User: An arginine on a loop just past a helix marks this site on CbiX, a bacterial cobalamin biosynthesis protein.
The target is: MTGWYNTLMKEAVILIGHGATAADTPQPLIAELKRLEAERMARRERTMSRREADLDRQVRQWPRTPDNDAYQAGVEEIARALAPKLGGRKLVAAYNEFCAPSVEDAIESLADEGFTRISLISTMFTRGGRHAEREIPDIAAAAAKKHPGVTVEYAWPFDPDFLADFLAGQLARACPGPA
The starting minibinder is: QNIDLSYFTEEEFLDVMQKLLEARDRSGPGGRISFTLEIGDDTYDFEIEDDDEYEDFLDELMDYYYEVIDAYDQFFF

In silico complex, binder last:
Amino acid sequence: MTGWYNTLMKEAVILIGHGATAADTPQPLIAELKRLEAERMARRERTMSRREADLDRQVRQWPRTPDNDAYQAGVEEIARALAPKLGGRKLVAAYNEFCAPSVEDAIESLADEGFTRISLISTMFTRGGRHAEREIPDIAAAAAKKHPGVTVEYAWPFDPDFLADFLAGQLARACPGPA
Amino acid sequence: QNIDLSYFTEEEFLDVMQKLLEARDRSGPGGRISFTLEIGDDTYDFEIEDDDEYEDFLDELMDYYYEVIDAYDQFFF
């Protein structure tokens, strides 16, 4: 017997938001990125050109504060509330578009840090969006193929009954009935 | 052309863009472009006379895609 298997499973969670541009990102950068992205998608191409990749990086890495990116601030607020509920698992935020890190980069960074189980959970509740239904599953599949020692799991779709309980609870908190 | 883009699915929209880009590739810069789209039971013919009309049409498609189709994904989460 090889006796080599005594490592605890190192687990992480990625909380995924769509992402927003920082309010002070130069508009010409955003416009060119969006054009190149749409043209690539229309040609059914998977690989970004060098120019598209450079613009994507510049937009995602634009410096963020709560004042210029309220969306990221909101995701970080949720992440802070979620982290103590994860039983010691590491939690990072990641974004489909416009903000760093991308979901791909977050997975790569965690894999490089030695995490062997990575769970993806989205802030997107409803079915039908291309990020939740196609993009994230494709990223997870590619990452699992690239990192055979890493399990990448996607907690999707949300259970409708569980989600309904959550929404009803929030309604009761925010809109209490008359005295 | 009197196409109401608000009824296009993302896939139909990308098909329009793909045909436009392919037609541009065939004609080269400055060339007249024509192509036909079949969407549902309807057929639409497009005539683009020059580079300025091409850029204007592409800009309209880009505005529609990101202001309507992609924003749907962004703003309903």
How do they meet?

Expert: The structures and all effects on binding here are computed, with nothing measured in an assay. That arginine, target R44, forms salt bridges with E11 and D15 on the binder's first helix. Binder L14, M17 and L21 lie along target residues A38 to R44, while the second helix reaches target K34, R35, R130 and H18. Each step is compared with the reference, the best design so far.

User: What does D15Q/F77N do?

Expert: It is predicted to be deleterious. Binder D15 pairs with target R44, and terminal F77 grazes target T123; the variant cannot be placed reliably. Losing the charge pair may be responsible, but neither edit is isolated. Both are dropped.

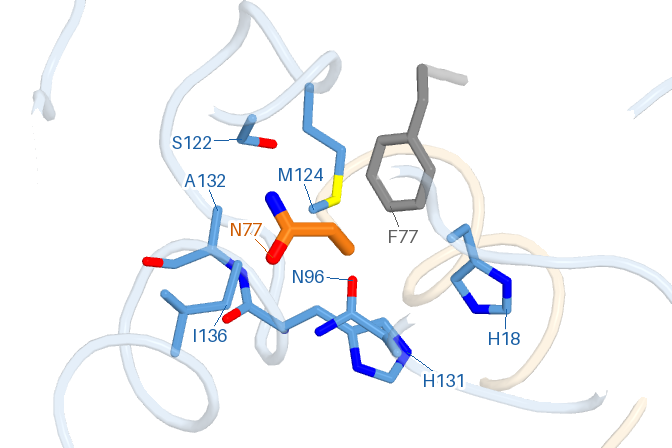
F77N, overlaid on the earlier pose, with the old side chain gray, the new orange, and target residues including H18, M124 and H131 blue. Each close-up shows one of several predicted models, with close polar atoms joined by dashes; the discussion ignores those that don't recur across predictions.

User: And L14W/D59R?

Expert: This is a poorer predicted binder, also discarded. L14 rests against target M41, A42 and R44, and second-helix D59 pairs with target R35. The variant's pose is uncertain, so crowding by tryptophan and repulsion between arginines are only possibilities.

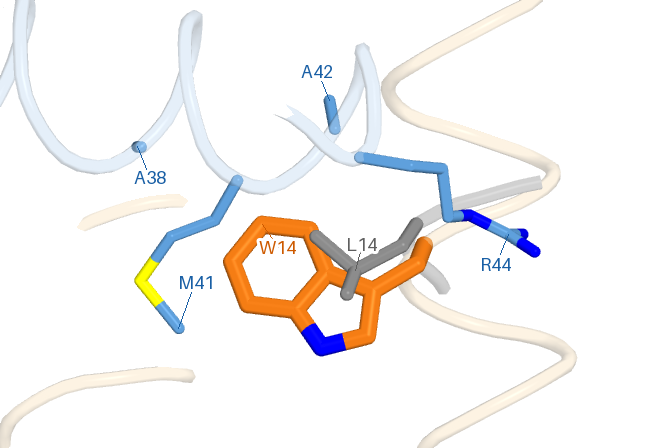
L14W beside target A38, M41, A42 and R44.

User: What about E10A/L14Y?

Expert: The pair is predicted to be neutral, so the reference stands. Alanine loses E10's faint contacts with target M41, R130 and R134, while tyrosine keeps target M41 and A42 but not R44. The pose shifts, and binder Y65 replaces Y66 in hydrogen bonding to target E37.

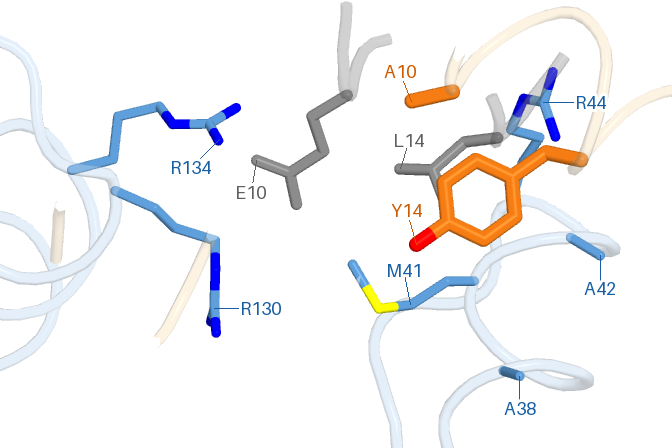
E10A/L14Y near target M41, A42, R44 and R134.

User: How does D70S/F76L fare?

Expert: Expected affinity hardly changes, and neither edit is kept. On the second helix, serine gives up a salt bridge to target R130 but also removes a like charge near target E97, effects that may cancel. Binder tail position 76 has no lasting contact either way.

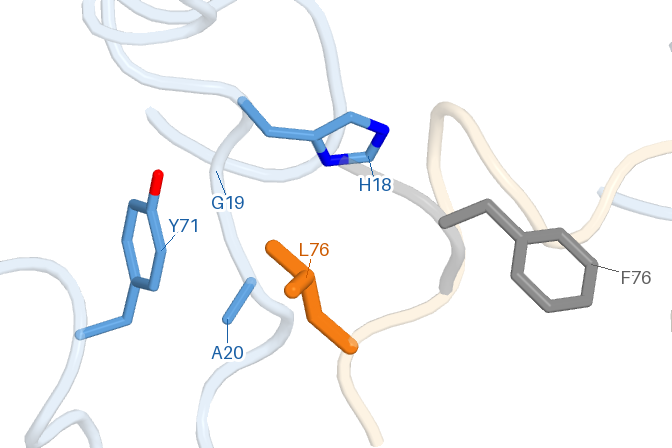
F76L near target H18, G19 and A20, with the old binder overlaid on the new pose.

User: What happens with L21F?

Expert: It is expected to reduce affinity and is dropped. The first-helix leucine lies against target E39 and R43, whereas phenylalanine yields no dependable pose. A rigid ring may fit poorly there.

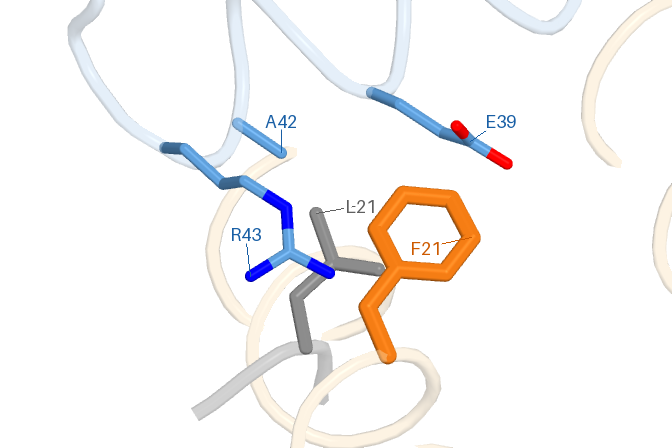
L21F beside target E39, A42 and R43.

User: And F77S?

Expert: This step is computed to be neutral, leaving the reference unchanged. The binder's last residue trades a glancing contact with target T123 for equally light ones with H18 and M124, suggesting the ring contributes little.

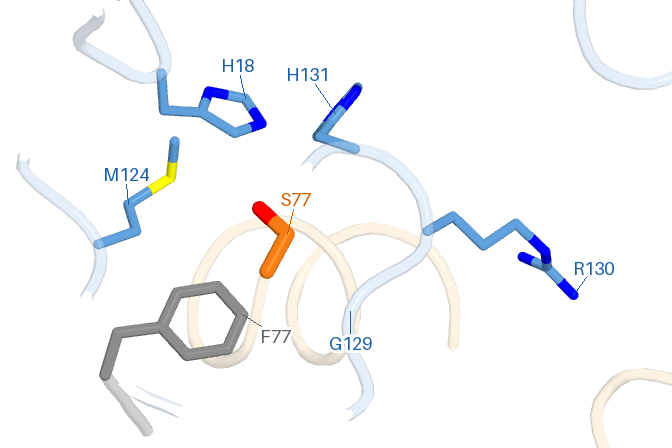
F77S near target H18, M124 and H131, with the old binder overlaid on the new pose.

User: What does Q18R do?

Expert: Predicted binding stays about level, so glutamine remains. Both side chains reach target A42 from the first helix, but arginine brings positive charge near target R44, and binder D73 loses its contacts with target R130 and H131.

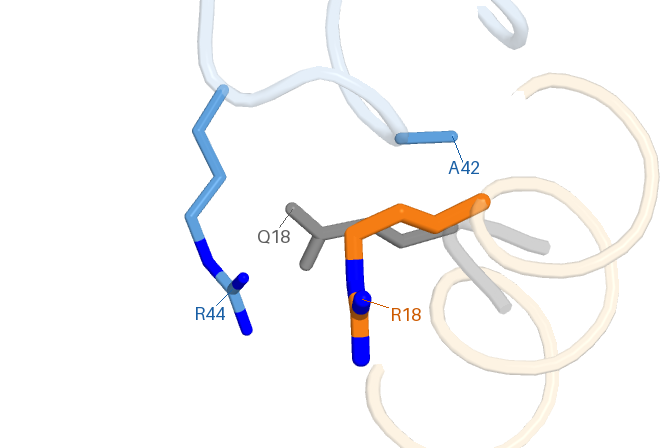
Q18R beside target A42 and R44.

User: How about D70Q?

Expert: It is predicted to be neutral and is not kept. A hydrogen bond replaces the salt bridge to target R130, and the like charge near target E97 disappears. As with serine, this reference seems to manage without the acid.

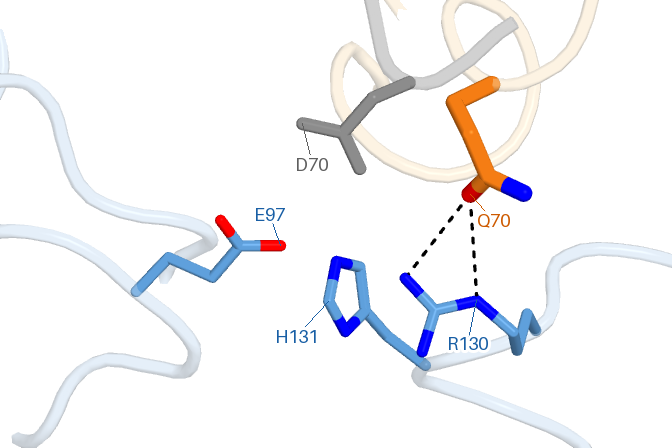
D70Q among target E97, R130 and H131.

User: And F77V?

Expert: No real change in affinity is expected, and F77 stays. Valine settles against target T123 and M124, where phenylalanine only brushes T123, but the closer packing brings no evident gain.

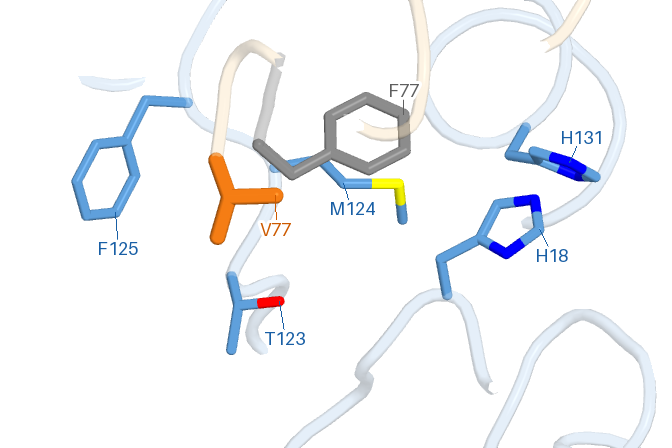
F77V near target T123, M124 and F125.

User: What comes of L14M?

Expert: It is computed to be unfavorable, so leucine stays. Packing against target M41, A42 and R44 gives way to an unresolved pose. Flexible methionine may fill this patch less well, though size alone is an unlikely cause, since tyrosine is tolerated alongside E10A.

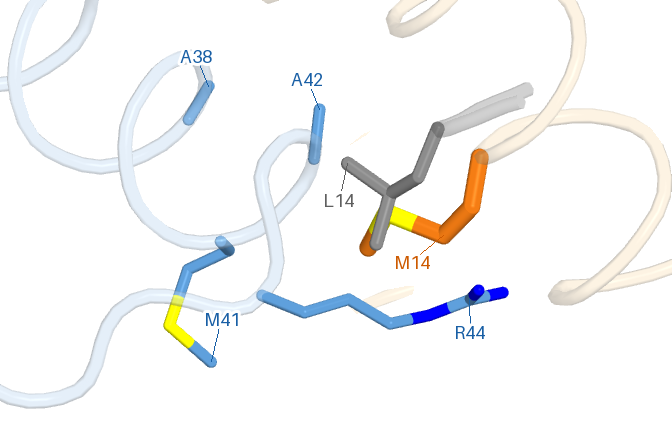
L14M beside target A38, M41, A42 and R44.

User: What about M62I/I69L?

Expert: This is a far better predicted binder and becomes the reference. On the second helix, M62 touches target R35 and A38, whereas I62 touches K34 and R35; binder position 69 has no persistent contact before or after. Binder Y66 trades target A38 for F98, and D70 gains hydrogen bonds to target H18 and H131. The reshaped hydrophobic side chains may seat the helix better, but neither edit can be credited alone.

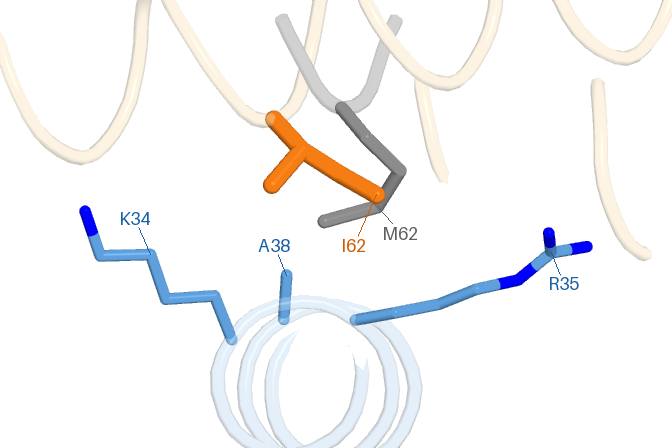
M62I beside target K34, R35 and A38.

User: How does Y72R fare?

Expert: It is predicted to be neutral and is set aside. The second-helix tyrosine lies on target G128 and G129, while arginine only skims them and T126, so that packing appears dispensable.

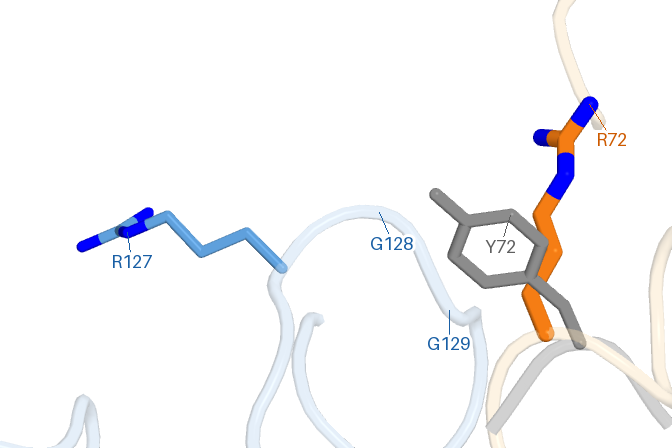
Y72R near target R127, G128 and G129.

User: And D59Q?

Expert: It is expected to enhance affinity and joins the reference. By now D59 no longer holds its salt bridge to target R35, and glutamine finds no steady partner either. Binder Y65 loses touch with target M41. The contacts do not explain the gain.

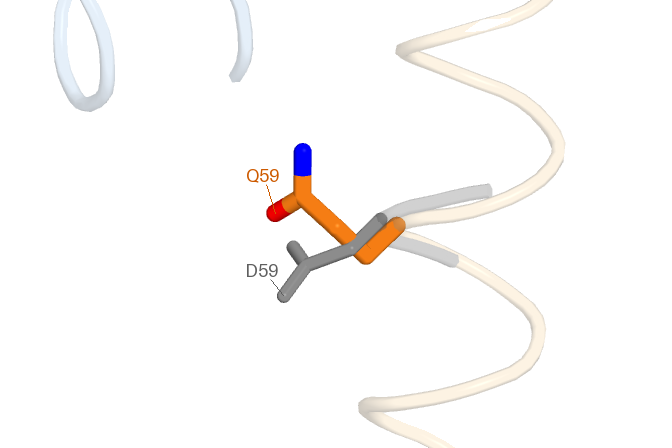
D59Q, with no target residue close enough to draw.

User: What does F75Y do?

Expert: Computed binding is about the same, so F75 remains. Neither ring at this tail position engages the target consistently, leaving the added hydroxyl without an apparent role.

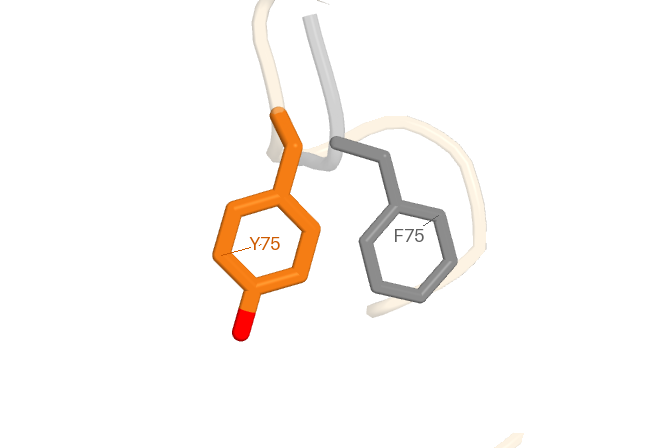
F75Y, with no target residue within drawing range.

User: What about Y72R on this reference?

Expert: Again it is predicted to be neutral and is not adopted. Tyrosine here also hydrogen bonds to the backbone of target R127. Arginine merely grazes target T126, G128 and G129, but binder D73 gains a bond to the backbone of target R130, perhaps compensating.

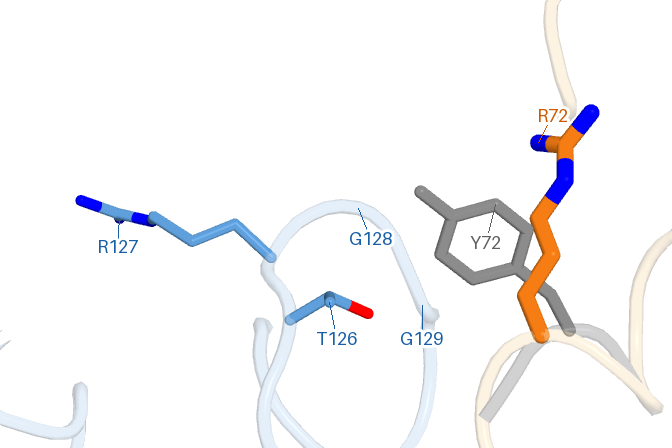
Y72R near target T126, R127, G128 and G129.

User: And Y66W?

Expert: The edit is predicted to be beneficial and is carried forward. On the second helix, tryptophan keeps tyrosine's packing against target K34 and F98 and its hydrogen bond to the K34 backbone. It loses the hydrogen bond to target E37 but now lies against E37 and E97. Binder Y65 gains target A38 and M41, though L14 loses M41. The broader indole probably covers this surface more fully.

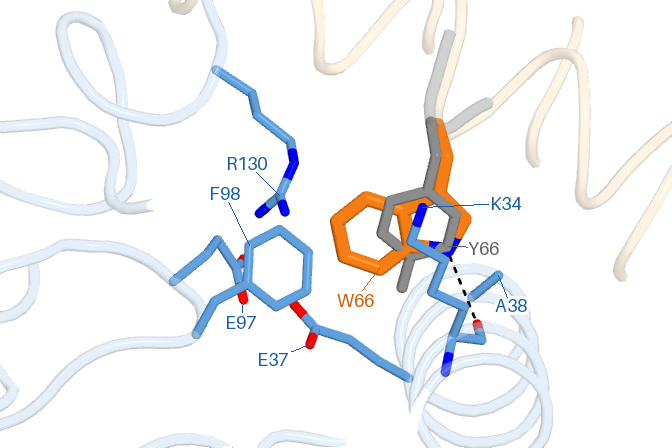
Y66W among target K34, E37, E97 and F98.

User: What happens with Q74A/F76Y?

Expert: Affinity is expected to hold steady, and the reference stands. At the end of the second helix, alanine loses glutamine's contact with target H18, while the tail's ring at 76 moves from target F125 to M124. This end of the binder seems permissive.

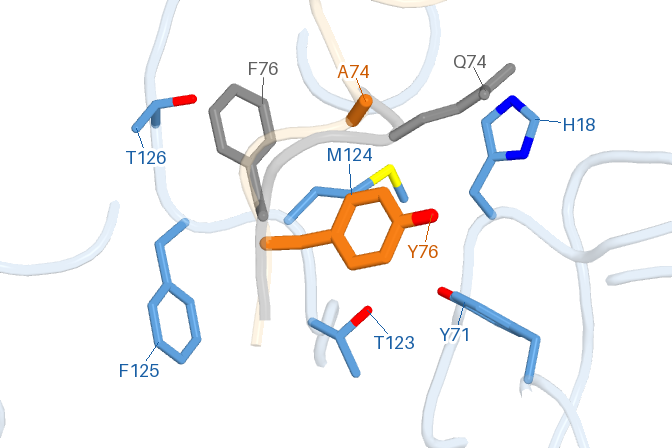
Q74A/F76Y near target H18, M124 and F125.

User: How about D70H?

Expert: It is computed to be unfavorable, so aspartate stays. D70 hydrogen bonds to target H18 and H131 and pairs with R130. Histidine touches both target histidines and bonds to E97 and H131, but lacks the H18 bond and the salt bridge. Those losses or its bulk may matter; the neutral serine and glutamine results come before D70 acquires this network.

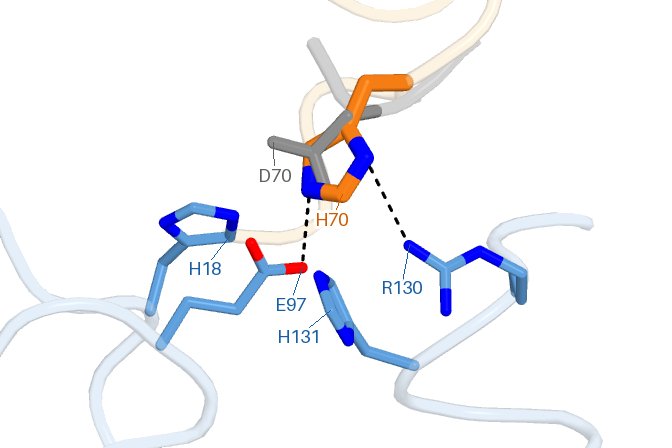
D70H among target H18, E97, R130 and H131.

User: Which design is best overall?

Expert: The one carrying D59Q/M62I/Y66W/I69L, a far better predicted binder than the start, with a confidently modelled interface.
Its sequence is: QNIDLSYFTEEEFLDVMQKLLEARDRSGPGGRISFTLEIGDDTYDFEIEDDDEYEDFLQELIDYYWEVLDAYDQFFF

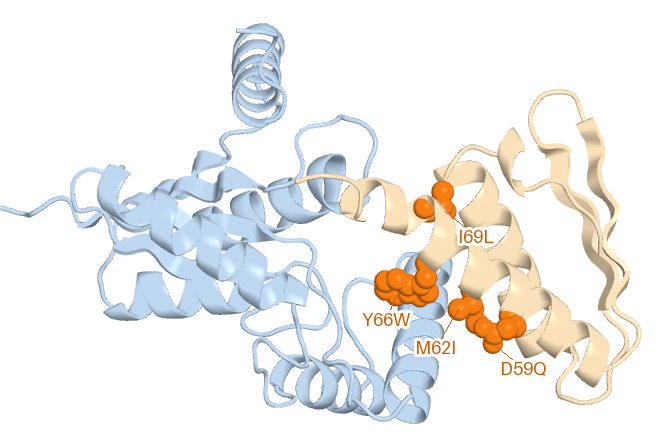
The final complex, with the target pale blue, the binder pale orange and side chains that differ from the start as orange spheres.

User: What does this target want from a binder?

Expert: The predictions favor designs with acids facing the target's arginines: binder E11 and D15 at R44, D25 at R43, E55 at R35, and D70 at R130, where it also bonds to target H18 and H131. Hydrophobic binder residues L14, M17 and L21 cover the target helix around A42.

On the second helix, they favor tryptophan at 66 against target K34, E37, E97 and F98, isoleucine at 62 together with leucine at 69, and, in that setting, glutamine at 59. Binder positions 72 and 74 to 77 appear more forgiving.

They argue against methionine at 14, phenylalanine at 21 and histidine at 70, and against D15Q/F77N and L14W/D59R, each of which removes an acid paired with a target arginine in the starting design.